The starting design was a nanobody modelled against a DUF4286 family protein from an Alphaproteobacteria bacterium, with its CDR3 lying along a target strand and its CDR2 resting against a helix.

Target sequence: MLYIVEIPIDGGDLTARMAQMRTWLDHLRYQPGALRSSSAGGKVVFRVEFMVEAEARAFAQAFGGRVLGAAAA

Starting nanobody: QVQLQESGGGLVQAGGSLRLTCALSERSLGILALGWFRQPPGKEREFVASLDWFNDNTHYTDSVKGRFTISRDNAENTLYLQMNSLKTEDTAVYYCAAAEAIYYSGARSYDYWGQGTQVTVSS

Computed backbone of the complex, before any changes:
């Protein structure tokens, strides 16, 4: 069961945002699976896949995202 | 759909330099990893270098460390490979590659590939 956190990147430095996410994940020893991006109209949405719901919810709160509904892996 | 086009290949003497360029289409805003691969004559395609948004790291195969530098210009949507101190064993078709998905474990699966540019290093 995958828990997908969607984080819109609304301006700013994507590289810096990803570095902050990596540092936060490493500190808490969370290890998500795939990280995916999508773009439309010059805007980027970042999606991070978690196997653990509690980790997904903590990540979403920390970075201003939302947990999408659970999806079968 | 991301499209990749390599350029800058050619014939160069050993010890020389070349700079390869990979132009990415404007639909590349969501690319999370970029890499260079090469296929020497009669051999399988092999990894050369990668640049990774999530890890903030460059990676190089051992045979090119200290001689090759991978870089990206986000404003121009372009990937580069600076190749210095070229050797005859660097002769290959060079490909750029891009991924829209990366893995926290470090595994990579490149989704898009260029058509390649020939680099020939003469002695």
């Amino acid at each position: 069961m995958l828990y997908i956190v969607e984080i819109p990147i609304d301006g700013g430095d994507l590289t810096a945002r990803m570095a902050q996410m990596r540092t936060w994940l490493d500190h808490l020893r969370y290890q998500p699976g795939a990280l995916r991006s999508s773009s439309a109209g010059g805007k980027v949405v970042f999606r991070v896949e978690f196997m653990v719901e509690a980790e997904a919810r903590a990540f979403a709160q920390a970075f201003g995202g939302r947990v999408l509904g659970a999806a079968a892996a | 759909q991301v499209q990749l086009q390599e350029s800058g290949g050619g014939l160069v003497q050993a010890g020389g330099s070349l700079r390869l360029t990979c132009a990415l289409s404007e639909r590349s805003l969501g690319i999370l990893a970029l890499g260079w691969f090469r296929q020497p004559p009669g051999k399988e395609r092999e990894f050369v270098a990668s640049l990774d948004w999530f890890n903030d790291n460059t990676h190089y195969t051992d045979s090119v460390k200290g001689r090759f530098t991978i870089s990206r210009d986000n404003a121009e949507n372009t990937l580069y490979l600076q190749m210095n101190s070229l050797k005859t064993e660097d002769t290959a078709v060079y490909y750029c590659a891009a991924a829209e998905a990366i893995y926290y474990s470090g595994a990579r699966s490149y989704d898009y590939w260029g058509q390649g540019t020939q680099v020939t290093v003469s002695s």

Residues are numbered sequentially along each chain, not by an antibody scheme. All structures and outcomes here were computed, and none was measured in a laboratory.

In CDR3, the binder's Glu100, Ile102 and Tyr104 paired backbone to backbone with the target's Ser37, Leu35 and Gly33. Tyr104 also hydrogen-bonded to Asp26 and lay against the loop residues Gln31 and Pro32. In CDR2, Trp53 and Phe54 met the target's helical Met18, with Phe54 extending to Arg22 and Leu35. In CDR1, Leu32 sat against Met18, Leu35, Arg36, Ser37 and Phe46, and the Gly30 backbone hydrogen-bonded to Ser37. This design was the first baseline, the best design so far, on which each trial was built and against which it was judged.

Trial 1 combined D56E in CDR2 with Y104T in CDR3, and the variant was predicted to bind worse. It could not be placed reliably on the target. Asp56 had made no lasting contact, so the likelier cause was the loss of the Tyr104 ring, whose reach to the target's Asp26, Gln31 and Pro32 a short threonine could hardly match.

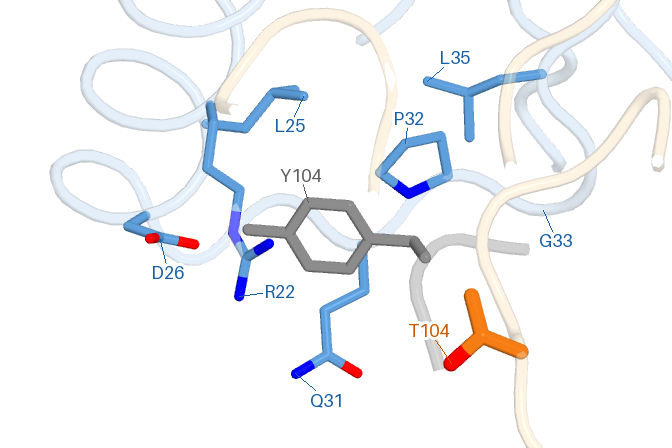
Y104T laid onto the earlier pose near Asp26, Gln31 and Pro32, with the old side chain gray, the new one orange and target residues blue. These views use one predicted model apiece and draw its polar contacts as dashes; the description keeps to bonds found in a majority of the models.

Trial 2 made the single edit W53L in CDR2, and the modelled interface improved greatly. Tryptophan had rested on the target's Met18, whereas leucine only grazed it. The binder's Phe54 now reached Met21, and Asp56 formed a salt bridge with Arg22, while Tyr104 exchanged its contacts with Asp26, Gln31 and Pro32 for packing against Gly33. Removing the bulky indole may have let CDR2 settle better against the helix. This variant became the baseline.

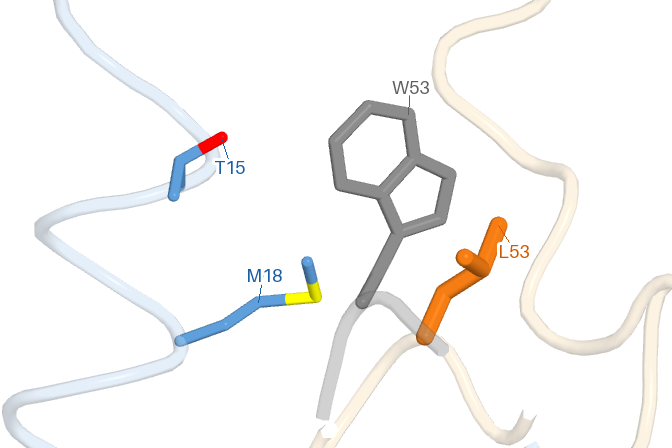
W53L beside the target's Thr15 and Met18.

Trial 3 brought together N57R, E100N and Y104F, and computed binding went up. Asn100 kept the backbone pairing with the target's Ser37 and added another hydrogen bond to it. Phe104, lacking tyrosine's hydroxyl, spread from Gly33 and Leu35 onto Pro32 and Ala34, a largely nonpolar patch suited to a plain ring. Position 57 stayed clear of the target, and the binder's Asp56 lost its salt bridge. No edit could be credited alone, and all three were carried forward.

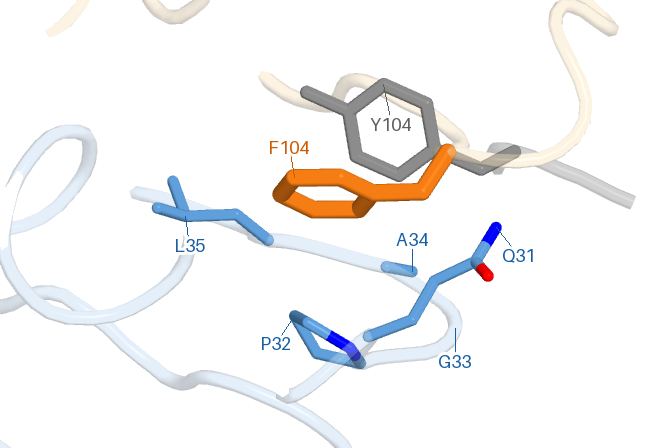
Y104F against the target's Gln31, Pro32, Gly33, Ala34 and Leu35.

In trial 4, N100E and Y103G in CDR3 made the modelled interface deteriorate sharply. Glutamate retained only the backbone pairing with the target's Ser37. Tyr103 had covered Ala34 and Arg36 and hydrogen-bonded to the arginine, whereas glycine merely brushed Gly33 and Ala34. The neighbouring Phe104 also lost much of its packing, which suggested that a flexible glycine had loosened the loop, though the reversion at 100 may have contributed.

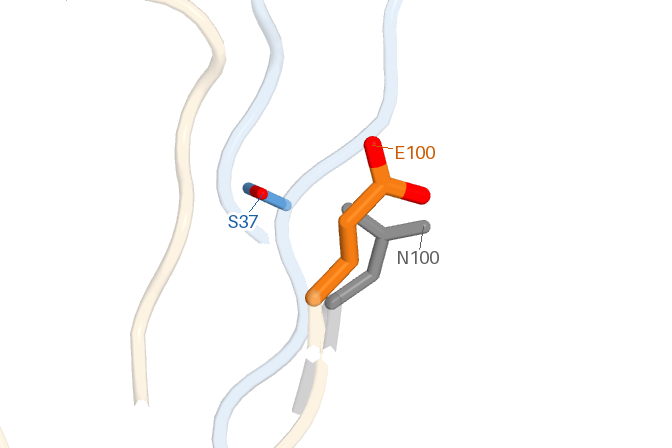
N100E next to the target's Ser37.

Trial 5 tested L53Y alone, which was predicted to be harmful. Like leucine, tyrosine only skimmed the target's Met18, and it added just a light touch on Arg22. The contacts explained little, but with both tryptophan and tyrosine ranking below leucine, a large aromatic seemed a poor fit here.

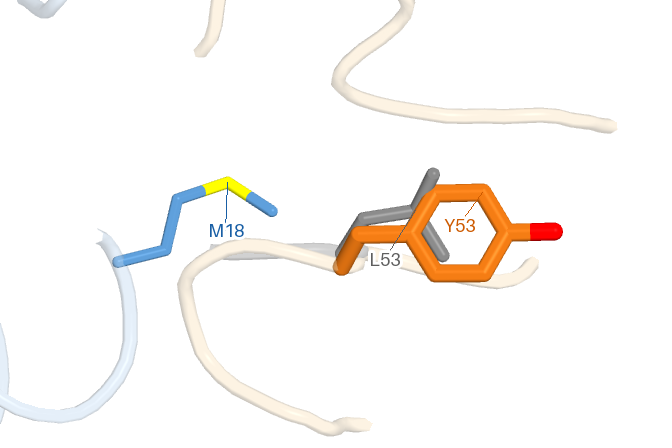
L53Y beside the target's Met18.

With F54W and N100S in trial 6, computed binding went down. Trp54 met the same target residues as Phe54, namely Met18, Met21, Arg22, Leu25 and Leu35, and kept the backbone hydrogen bond to Arg22. Ser100 likewise preserved the bonds to Ser37. The contacts therefore did not account for the decline.

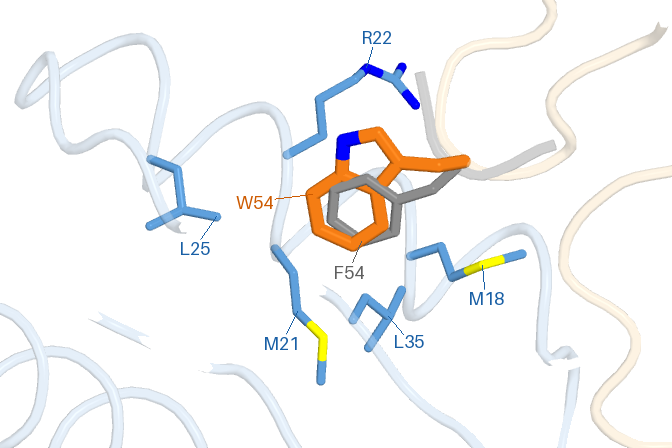
F54W among the target's Met18, Met21, Arg22, Leu25 and Leu35.

Trial 7 paired F54E with N100T, and the design was predicted to bind far worse. No dependable pose emerged. Phe54 had occupied a mostly hydrophobic site between the target's helix and strand, where burying a carboxylate would probably be costly even with Arg22 nearby. The effect of threonine at 100 could not be separated out.

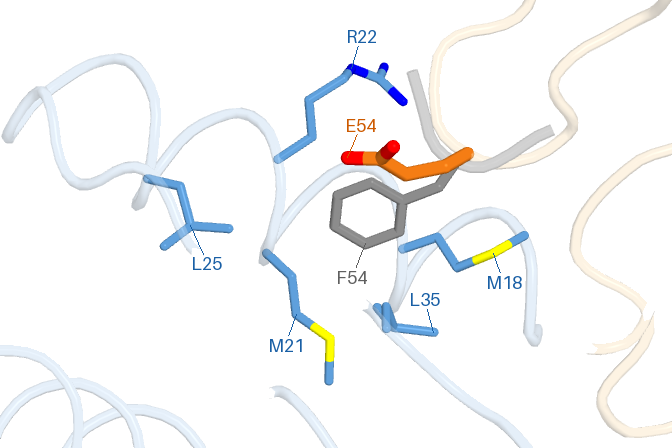
F54E laid onto the earlier pose, near the target's Met18, Met21, Arg22, Leu25 and Leu35.

Trial 8 introduced L29T and G30R in CDR1 along with F54T, a set predicted to be very harmful. The binder's position became uncertain. Previously Leu29 had lain against the target's Gly42, and the Gly30 backbone had bonded to Ser37. Arginine may have crowded that close approach, and threonine was probably too small and polar to replace the Phe54 ring.

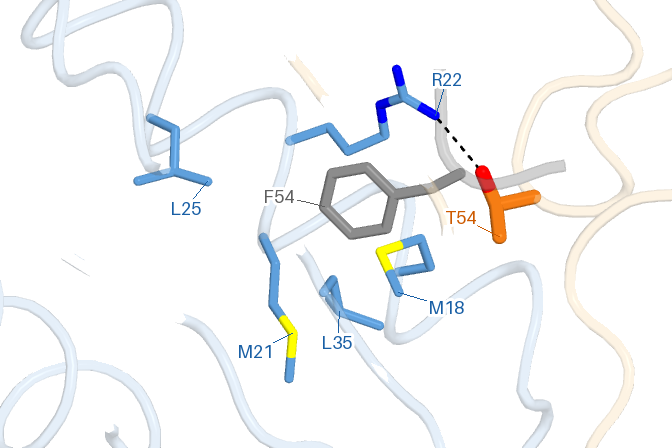
F54T with the target's Met18, Met21, Arg22, Leu25 and Leu35.

The single CDR2 edit of trial 9, N55R, was predicted to be harmless, leaving computed binding about level. Both asparagine and arginine made only glancing contact with the target's Arg22. The position was presumably exposed enough for the like charges to avoid each other. The baseline kept asparagine.

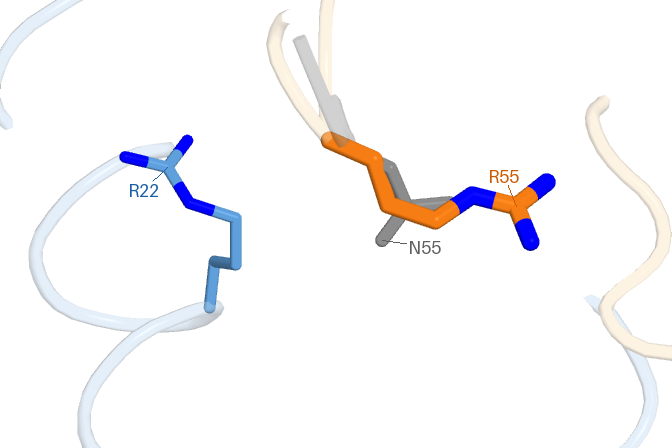
N55R near the target's Arg22.

Trial 10 combined L53I, F54S and Y103Q, and computed binding fell steeply. Without a trustworthy pose, only the old contacts offered clues. Leu53 had scarcely met the target, but Phe54 had filled the site around Met21 and Leu25, and Tyr103 had covered Ala34 and Arg36. Exchanging both rings for polar side chains probably removed support from separate parts of the interface at once.

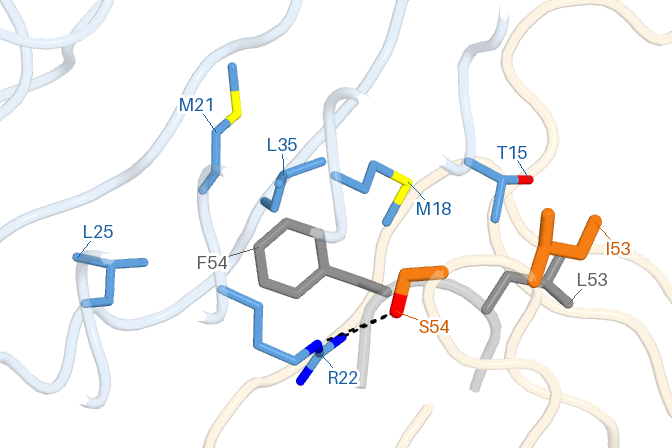
F54S and L53I near the target's Thr15, Met18, Met21, Arg22, Leu25 and Leu35.

Under I31P, L32I and I102V in trial 11, the modelled interface deteriorated badly. Pro31 lost isoleucine's faint contact with the target's Ser37. Ile32 held Leu35 and Arg36 but gave up Ser37 and Phe46. Val102 kept its backbone pairing with Leu35 yet no longer packed against it. The edits at 32 and 102 were chemically conservative, but earlier branching in one case and a shorter side chain in the other apparently reduced their reach.

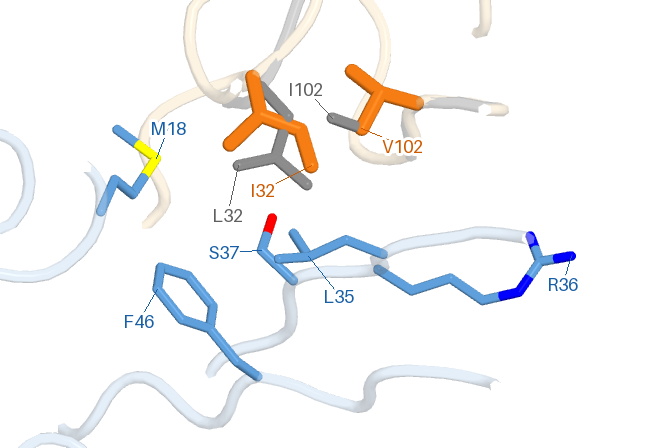
L32I and I102V beside the target's Met18, Leu35, Arg36, Ser37 and Phe46.

Trial 12 made A33Q in CDR1 and R108E in CDR3, and the pair was predicted to be helpful. Neither position held a persistent target contact before or after, and the binder's Leu32 lost its packing against Ser37. An effect on loop shape or overall charge was possible, but the contacts gave no explanation. Both edits entered the baseline.

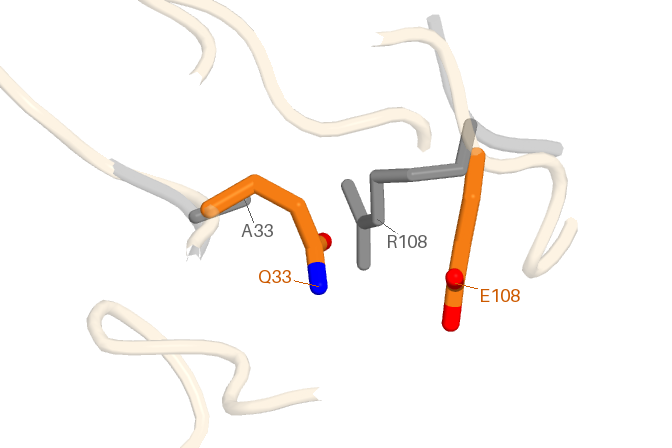
A33Q and R108E, with no target residue close enough to be drawn.

In trial 13, L29Y and A101R gave a variant predicted to bind worse. Position 29 traded light contacts with the target's Leu14 and Val44 for an equally light one with Ser39. Arg101 lay against Arg36 as alanine had, but now brought positive charges together. Repulsion could explain why Asn100 lost its extra bond to Ser37 and Tyr103 its packing on Arg36, although the edit was not tested alone.

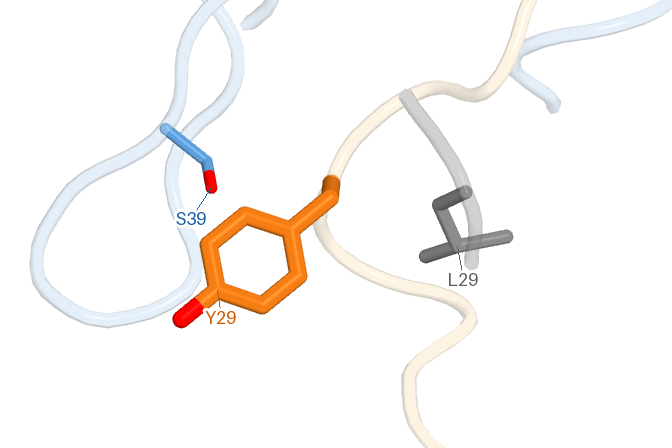
L29Y near the target's Ser39, with the old binder laid onto the new pose.

Trial 14 consisted of L32T, and computed binding dropped a long way. Leucine had nestled against the target's Leu35, Arg36 and Phe46, while threonine only brushed Met18, Leu35 and Ser37. Elsewhere, Phe54 and Phe104 lost backbone hydrogen bonds to Arg22 and Gln31 respectively, Ile102 lost its packing on Leu35, and the binder's Arg57 came close to the like-charged Arg22. Such widespread changes from one edit suggested that Leu32 helped seat the other loops.

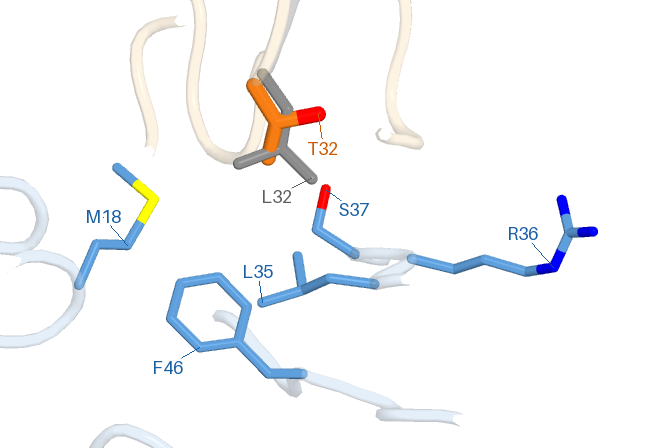
L32T facing the target's Met18, Leu35, Arg36, Ser37 and Phe46.

Trial 15 joined L32I to F104Y, and the result was predicted to bind much worse. Ile32 retained the target's Leu35 and Phe46 but lost Arg36, and Ile102 ceased to pack against Leu35. Tyr104 kept Gly33 and Leu35 but lost the contacts phenylalanine had made with Gln31, Pro32 and Ala34, including the backbone bond to Gln31. The hydroxyl may have shifted the ring, though either edit could have driven the decline.

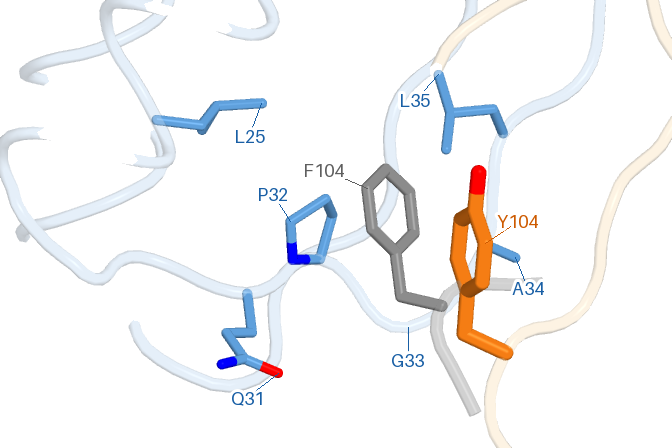
F104Y beside the target's Gln31, Pro32, Gly33, Ala34 and Leu35.

With L29I and Y103W in trial 16, the modelled interface deteriorated markedly. Ile29 made firmer contact with the target's Val44, and Leu32 regained Ser37. Trp103, however, kept only Ala34, losing tyrosine's packing and hydrogen bond with Arg36. That loss was the more plausible cause, suggesting that aromatic bulk could not stand in for tyrosine's shape and hydroxyl.

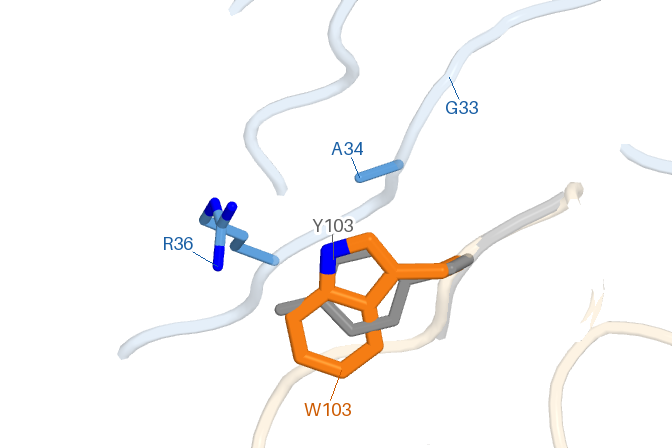
Y103W near the target's Gly33, Ala34 and Arg36.

Trial 17 applied F54Y and N55D in CDR2, which together were predicted to be harmful. Asp55 turned a marginal contact with the target's Arg22 into a salt bridge, and the binder's Asp52 formed another, though Arg57 also pressed against that arginine. Tyr54 left the site lined by Met21, Leu25 and Leu35 to lie on Leu14 and Met18, while Leu32, Ile102 and Tyr103 each lost packing on the strand. The new charge pairs apparently did not make up for the lost packing.

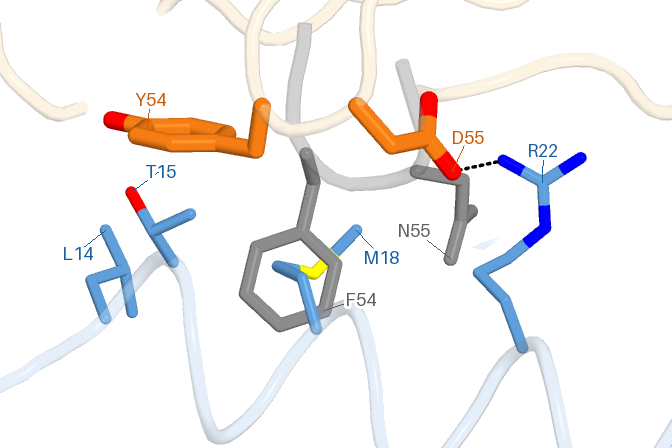
F54Y and N55D near the target's Leu14, Thr15, Met18 and Arg22, with the old binder laid onto the new pose.

The best design overall was the baseline from trial 12, carrying A33Q, W53L, N57R, E100N, Y104F and R108E. It was predicted to bind far better than the start, and its interface was modelled with confidence.

Final nanobody: QVQLQESGGGLVQAGGSLRLTCALSERSLGILQLGWFRQPPGKEREFVASLDLFNDRTHYTDSVKGRFTISRDNAENTLYLQMNSLKTEDTAVYYCAAANAIYFSGAESYDYWGQGTQVTVSS

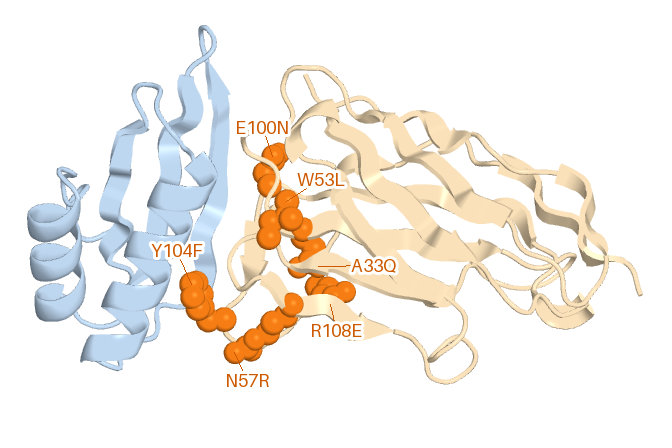
The final complex, with the target pale blue, the binder pale orange and side chains that differ from the start as orange spheres.

For this target, the predictions favored a binder that paired its backbone with Gly33, Leu35 and Ser37 through positions 104, 102 and 100, supported by closely fitted hydrophobic side chains. The clearest evidence came from single edits: leucine was preferred to threonine at 32, against Leu35, Arg36 and Phe46, and to large aromatics at 53.

Combined edits pointed, less firmly, to phenylalanine at 54 for the site between helix and strand, phenylalanine at 104 over Gln31 to Leu35, and tyrosine at 103 to cover and hydrogen-bond Arg36. They also favored keeping Gly30 and Asn100 at the target's Ser37, a small neutral Ala101 by Arg36, and Ile102 against Leu35. The predictions argued against small or polar replacements for the rings, branching near the backbone at 32, a positive charge at 101, and salt bridges to Arg22 gained at the expense of hydrophobic packing.